Engineer: The target is an archaeal transcriptional regulator of the HxlR family, or possibly one domain of it: MKESLIETTYSTEWSGIWQVLGCKWTFHILRFLAVQDAQFNQIQTAIDGLPASTLSTRLKALEEERIVSRTVEDSSPPTVEYSLTEKGTELAAIIEQIEELESRYA

The starting design is a 64-residue minibinder: SNLPGGKLTIADLREMVAAFEEIADEIRRQGRPPTEDDKFFFGLLAALKRILRKMEEEDAAANQ

Co-folded model of the target and the binder:
Amino acid sequence: MKESLIETTYSTEWSGIWQVLGCKWTFHILRFLAVQDAQFNQIQTAIDGLPASTLSTRLKALEEERIVSRTVEDSSPPTVEYSLTEKGTELAAIIEQIEELESRYA
Amino acid sequence: SNLPGGKLTIADLREMVAAFEEIADEIRRQGRPPTEDDKFFFGLLAALKRILRKMEEEDAAANQ
């Protein structure tokens, strides 16, 4: 019996990602970070209506799933930047394909 | 995964829909009014199912 692509895609690692994708704010955050790395306030300002507490919770969940990376930049004063990991970049590409397919079959 | 460098396939979408339907079932079992996030999630699931059906129809037509 050959191992199917479906089994690999639906592994334990991927099941957590599907649950994270169930929040509309996740889509907006990933799309923004796919364009540019950003500080917390830049993300919040770019996404209308996103409460700070929600953004904080979402970024923490994305970091725990290794979708987003949080780094402290060597600046004065020090700043914190968020960026997509390779996994996050891959997930953002999936989201883009879903949006393209939705538009195509609308 | 084979997903991000390549295009989403019918098999990929079937797996996503199945996973999302399990999550939707769990949300429904909570017995509370749907939140705005729940409504977004249900809408996304409906869109994925429509996309999957359209792709399956195109694939079937291409194989005739």

Where does it sit?

Analyst: On a mostly helical surface. The binder's opening loop lies against target Ile94 and Gln97, its first helix covers Trp18, and its second runs from target Cys23 and Phe27 to Glu102 and Tyr105. All structures and binding changes here are a model's predictions, not observations. Each variant is compared with the baseline, the best design so far.

Engineer: What does valine in place of binder Leu44 do?

Analyst: It is strongly disfavored by the calculation. Leu44 rests on the target's Phe27, and the variant has no reliable pose. Shorter, branched valine may fill that space poorly.

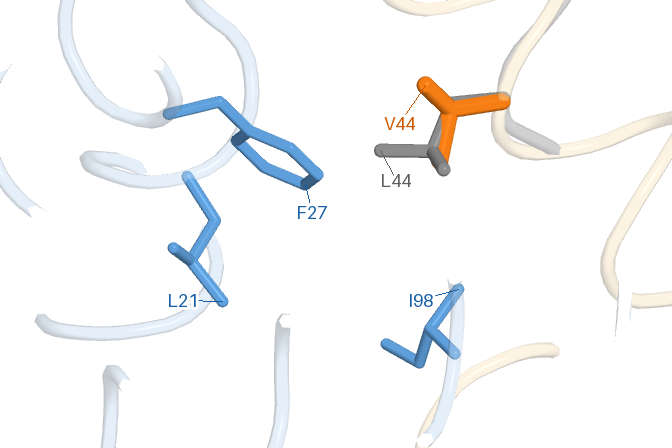
Valine in place of Leu44, overlaid on the earlier pose near target Leu21, Phe27 and Ile98, with the old side chain gray, the new one orange and target residues blue. In every panel, a dashed line is a polar contact in that particular model; the text counts only contacts that most of the models share.

Engineer: And arginine in place of Phe20?

Analyst: That comes out far behind in the prediction. The binder's ring lies against target Trp18 and Leu21, while with arginine no placement is trustworthy. A long, charged side chain probably suits that nonpolar spot badly.

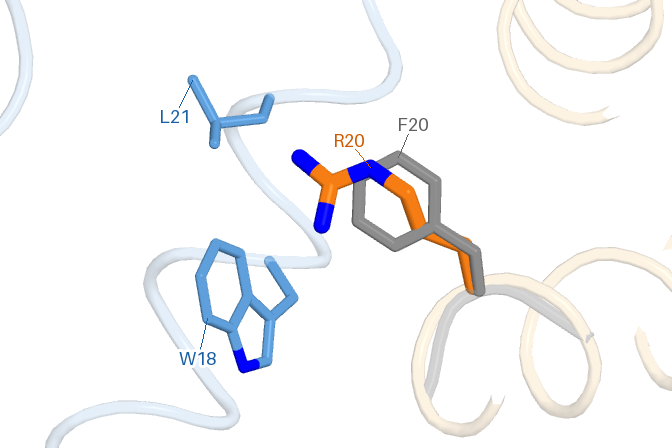
Arginine in place of Phe20, overlaid on the earlier pose beside target Trp18 and Leu21.

Engineer: What about threonine in place of Gly6, in the binder's loop?

Analyst: It is expected to reduce affinity. The backbone hydrogen bond to target Gln97 survives, but the binder shifts, its Ile23 leaving Trp18 and its Ile51 leaving Tyr105. The loop may need a shape that glycine adopts more easily.

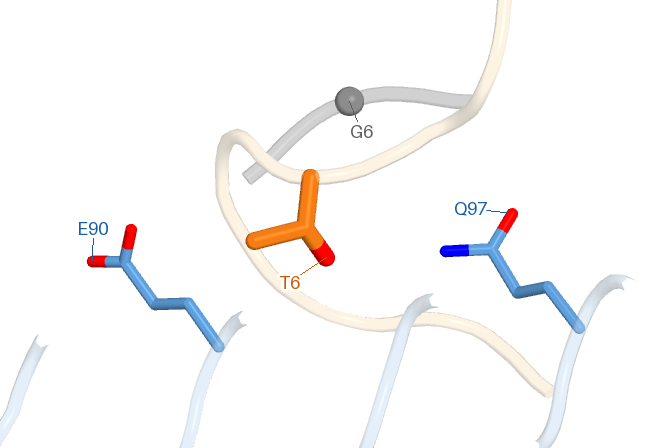
Threonine in place of Gly6, near target Glu90 and Gln97.

Engineer: Suppose the binder has arginine in place of Lys7 and tyrosine in place of Phe41.

Analyst: Predicted binding is about unchanged, so neither is kept. Lys7 only grazes target Gln97, and arginine puts its positive charge near the target's Arg104. Tyrosine sits against target Gly22, as phenylalanine does.

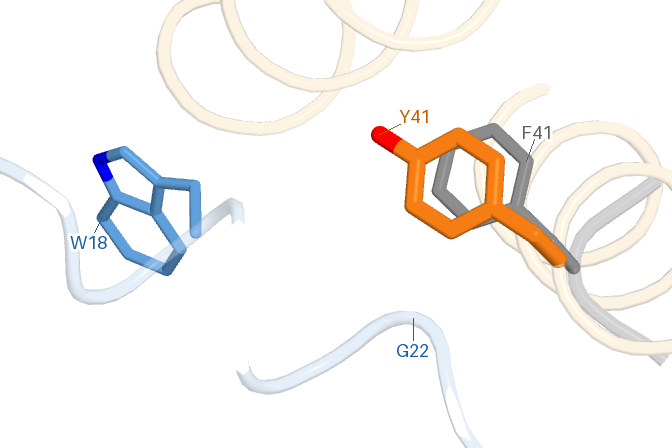
Tyrosine in place of Phe41, beside target Trp18 and Gly22.

Engineer: How does arginine in place of Glu15 fare?

Analyst: It is favored by the calculation and becomes the baseline. Glu15 touches target Ile6, whereas arginine has no lasting contact. Elsewhere, binder Asp37 gains a hydrogen bond to the backbone of target Lys24, and binder Leu44 eases off Phe27. The benefit may be indirect, since arginine's own contacts don't explain it.

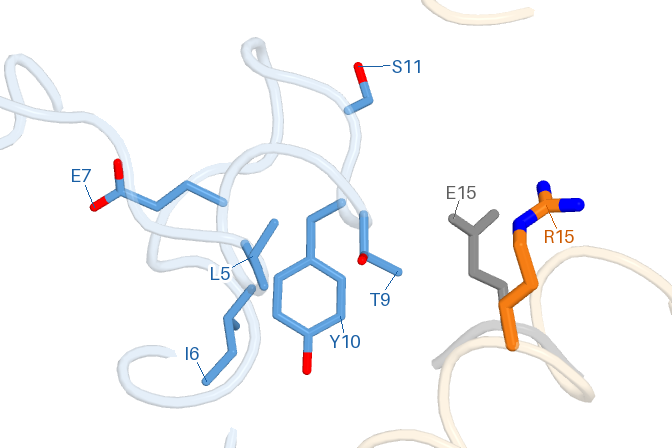
Arginine in place of Glu15, near target Ile6, Glu7 and Tyr10.

Engineer: What happens with tryptophan in place of Leu3 and tyrosine in place of Phe41?

Analyst: The pair is predicted to bind much more weakly. Binder Leu3 leans on target Trp14, but tryptophan only brushes Glu90; tyrosine stays on target Gly22. The pose moves, and binder Asp37 loses its hydrogen bond to Lys24 and its salt bridge with Arg58. Tyrosine appears tolerated in the earlier pair, which casts suspicion on tryptophan without isolating it.

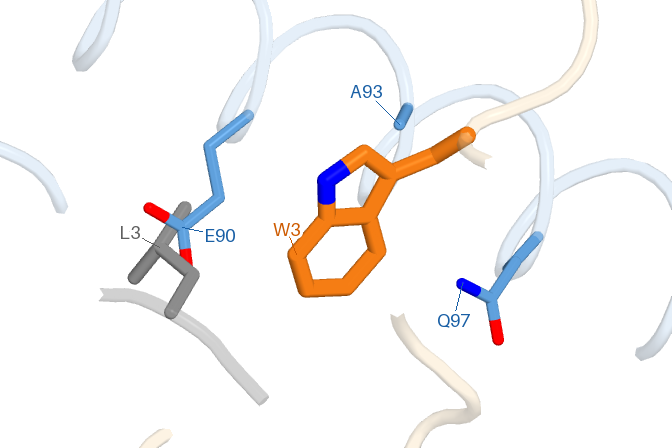
Tryptophan in place of Leu3, with the old binder overlaid on the new pose, near target Glu90, Ala93 and Gln97.

Engineer: And phenylalanine in place of binder Leu48?

Analyst: It is expected to hurt badly. Leu48 meets target Ile98, and with the ring there the model finds no convincing pose. The space may be too tight for a rigid aromatic group.

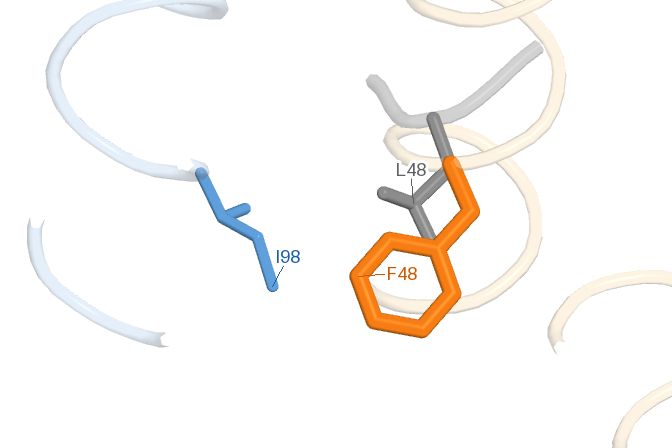
Phenylalanine in place of Leu48, beside target Ile98.

Engineer: Take methionine in place of both Phe40 and Leu44.

Analyst: The calculation heavily disfavors that. Binder Phe40 spreads over target Gly22, Cys23, Lys24 and Phe27, with Leu44 lightly touching nearby. The variant cannot be placed with confidence. Flexible chains may lack the shape this patch needs, though the blame can't be divided between them.

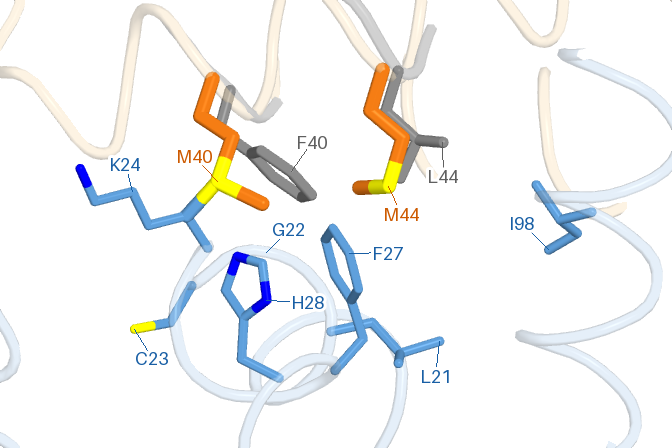
Methionine in place of Phe40 and Leu44, near target Gly22, Cys23, Lys24 and Phe27.

Engineer: What does leucine in place of Ala47 give?

Analyst: It comes out behind in the prediction. Leucine lies against target Glu102, which alanine hardly reaches, but the pose shifts. Binder Leu44 and Met55 gain packing on Phe27 and Leu101, while binder Met16 leaves Ile98, Asp37 loses its hydrogen bond to Lys24, and Arg50 its salt bridge with Glu102. On this baseline, the added bulk seems to cost more than it brings.

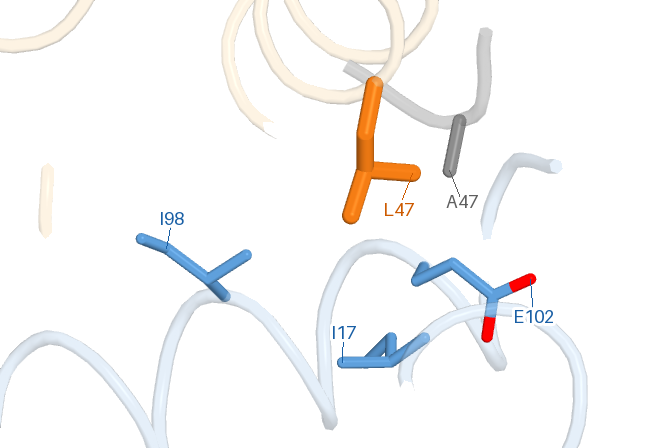
Leucine in place of Ala47, near target Ile17, Ile98 and Glu102.

Engineer: And glycine in place of Phe20, together with leucine in place of Ala47?

Analyst: This variant is predicted to bind far more tightly, and both mutations enter the baseline. Glycine gives up the ring's packing on target Trp18, Leu21 and Gly22, retaining only a faint touch on Trp18, and leucine again meets Glu102. Binder Asp12 and Met16 now reach target Trp14, and Met16 gains a backbone hydrogen bond to Trp18, although its Ile98 contact and the Arg50 salt bridge go. Only glycine separates this from the previous variant, so removing the ring is what turns the result, probably by letting the first helix settle closer. Whether glycine needs Leu47 is unknown.

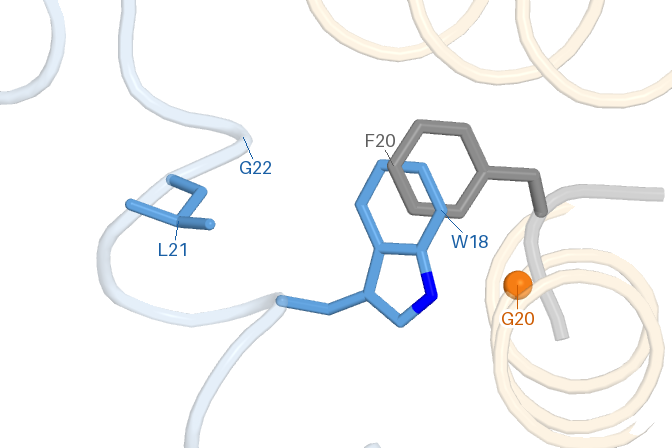
Glycine in place of Phe20, beside target Trp18, Leu21 and Gly22.

Engineer: How about phenylalanine in place of Met16 and valine in place of Ile51?

Analyst: They come out level in the prediction, and the baseline stands. Phenylalanine keeps methionine's contacts with target Trp14 and Trp18 and adds Ile17. Valine holds target Leu101 and Tyr105 but not Glu102, and binder Leu8 slips off Leu101. Gains and losses may cancel.

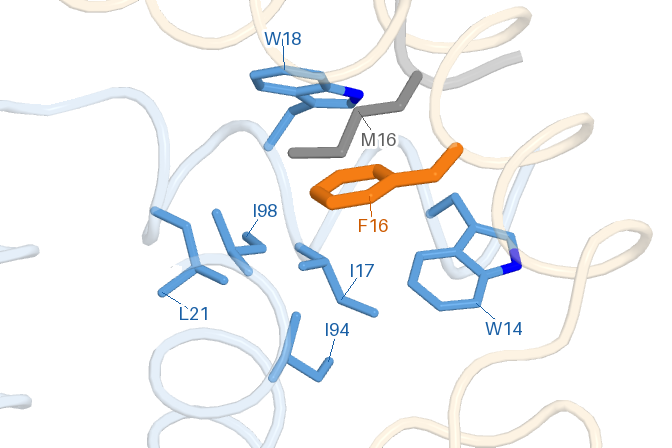
Phenylalanine in place of Met16, among target Trp14, Ile17 and Trp18.

Engineer: What about phenylalanine in place of binder Asp37?

Analyst: It is expected to reduce affinity sharply. Aspartate touches target Cys23, hydrogen-bonds to the Lys24 backbone and pairs with Arg58. A nonpolar ring can supply neither polar interaction, which plausibly explains why no dependable pose emerges.

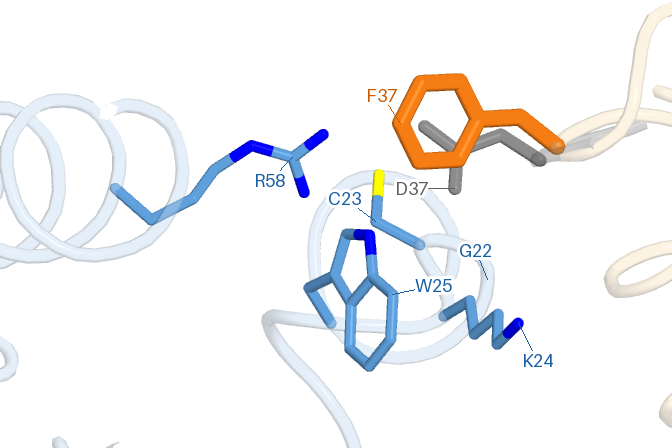
Phenylalanine in place of Asp37, overlaid on the earlier pose near target Cys23, Lys24 and Arg58.

Engineer: Consider asparagine in place of Ser1 and tryptophan in place of Leu8.

Analyst: Together they are expected to hurt. Asparagine loses serine's marginal contact with target Glu90. Tryptophan keeps target Trp14 and Gln97 and reaches Ile94 and Ile98, but lacks leucine's Leu101 contact and backbone hydrogen bond to Gln97. That bond may matter more than extra bulk, though neither mutation is seen alone.

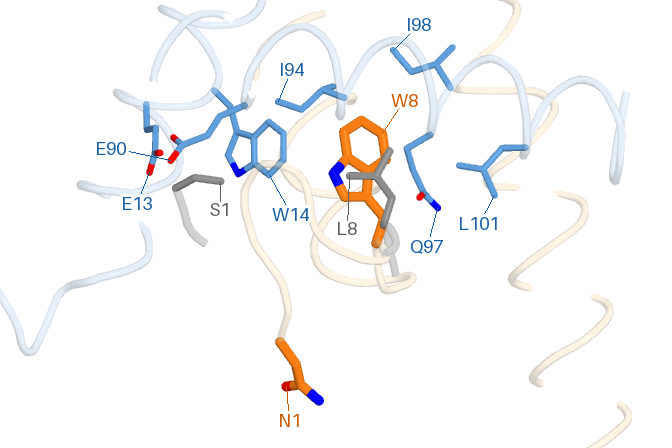
Tryptophan in place of Leu8 and asparagine in place of Ser1, near target Trp14, Glu90, Gln97 and Leu101.

Engineer: And glutamine in place of Asp37?

Analyst: It is disfavored by the calculation. Glutamine preserves the contact with target Cys23 and the hydrogen bond to Lys24, but not the salt bridge with Arg58. This suggests that the negative charge itself contributes.

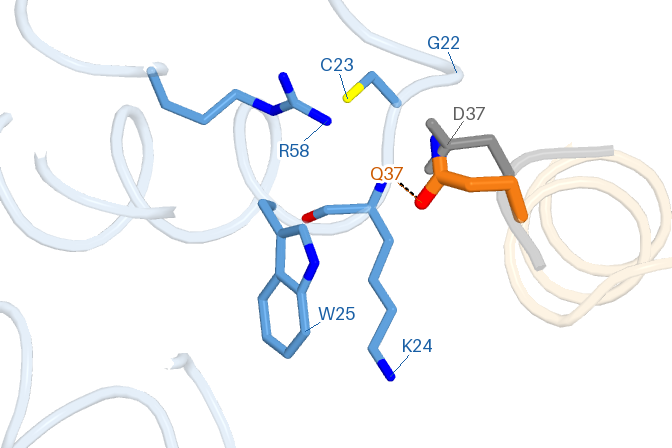
Glutamine in place of Asp37, near target Cys23, Lys24 and Arg58.

Engineer: What follows from alanine in place of Phe40 and glycine in place of Glu58?

Analyst: The variant is predicted to bind more weakly. Of the patch under binder Phe40, alanine reaches only target Lys24, and glycine forfeits glutamate's hydrogen bond and packing with target Tyr105. Binder Glu36 gains a salt bridge with Lys24, apparently too little to compensate, while binder Met16 and Ile51 lose their packing on Trp18 and Tyr105. Either mutation could be responsible.

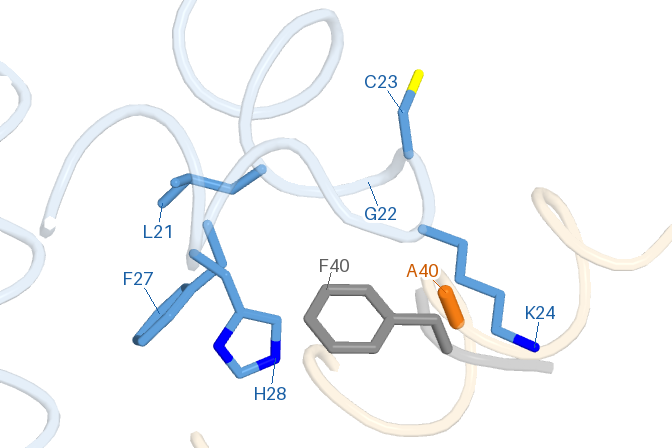
Alanine in place of Phe40, near target Gly22, Cys23, Lys24 and Phe27.

Engineer: What does leucine in place of binder Gly20 do?

Analyst: It falls far behind in the prediction. Leucine does pack against target Trp18, but the pose changes: binder Asp12 and Ala19 leave Trp14, and Met16 loses its backbone hydrogen bond to Trp18. Like phenylalanine, it seems to prop the helix away from the target.

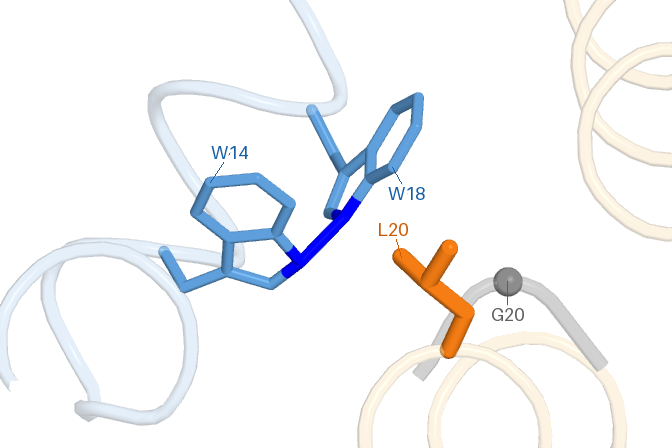
Leucine in place of Gly20, beside target Trp14 and Trp18.

Engineer: And glutamate in place of Gly6 with isoleucine in place of Leu45?

Analyst: That is expected to reduce affinity. Binder position 6 keeps its backbone hydrogen bond to target Gln97, and position 45 stays on target Trp18, so the contacts don't explain it. A loop that prefers glycine would fit the threonine result too, but isoleucine may contribute.

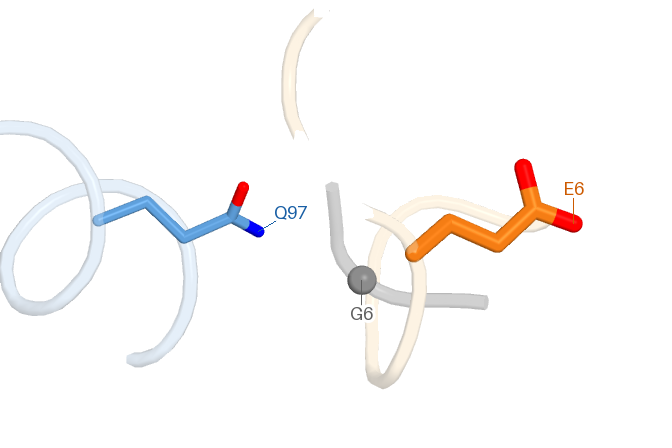
Glutamate in place of Gly6, beside target Gln97.

Engineer: How about glutamate in place of Arg15 and lysine in place of Leu47?

Analyst: The calculation shows no real difference, so neither is adopted. Arginine skims target Trp14, whereas glutamate lies on Tyr10. Lysine keeps the packing on target Glu102 and adds a salt bridge. Binder Leu3 gains Trp14, and binder Ile51 loses Tyr105. The salt bridge might offset the loss of arginine, but the two effects can't be separated.

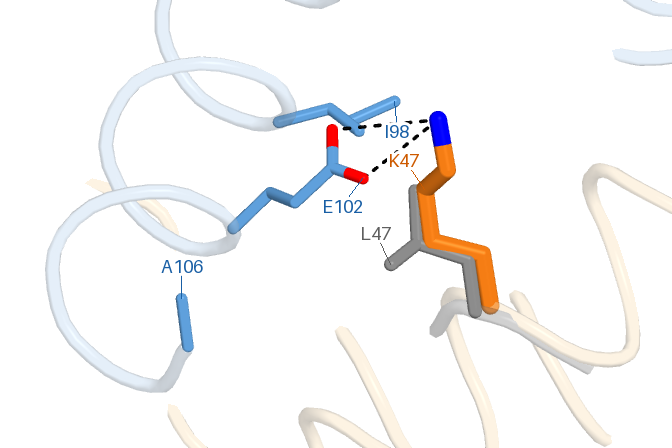
Lysine in place of Leu47, near target Ile98, Glu102 and Ala106.

Engineer: Which design is best overall?

Analyst: The one with arginine in place of Glu15, glycine in place of Phe20 and leucine in place of Ala47. It has a confidently modelled interface and comes out far ahead of the start in the prediction: SNLPGGKLTIADLRRMVAAGEEIADEIRRQGRPPTEDDKFFFGLLALLKRILRKMEEEDAAANQ

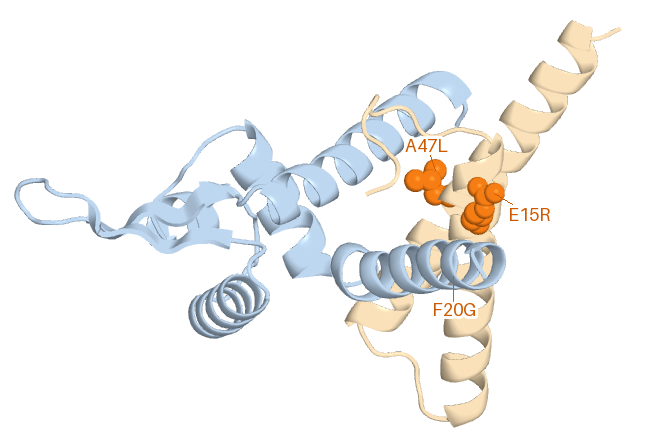
The final complex, with the target pale blue, the binder pale orange and the side chains that differ from the start as orange spheres.

Engineer: So what does this target want from a binder?

Analyst: The predictions favor a close fit around its Trp14 and Trp18. With Leu47 present, glycine at binder position 20 appears to make room for that, while Asp12, Met16, Ala19 and Ile23 supply the packing. In the second helix they favor aromatic Phe40 over the target's Gly22 to Phe27 patch, leucines at 44 and 48 against Phe27 and Ile98, and negatively charged Asp37 facing the Lys24 backbone and Arg58.

Binder Ile51, Lys54, Met55 and Glu58 surround target Tyr105, and the loop holds target Gln97 through the backbones of Gly6 and Leu8. Positions 15, 16, 47 and 51 look more adaptable, though that evidence comes from paired mutations.

The predictions argue against a bulky side chain at binder position 20, an uncharged one at 37, valine at 44, a ring at 48 and replacing Gly6. Variants with tryptophan in the loop also fare poorly. A side chain that adds contacts of its own can still lose in the calculation if it displaces the rest of the binder.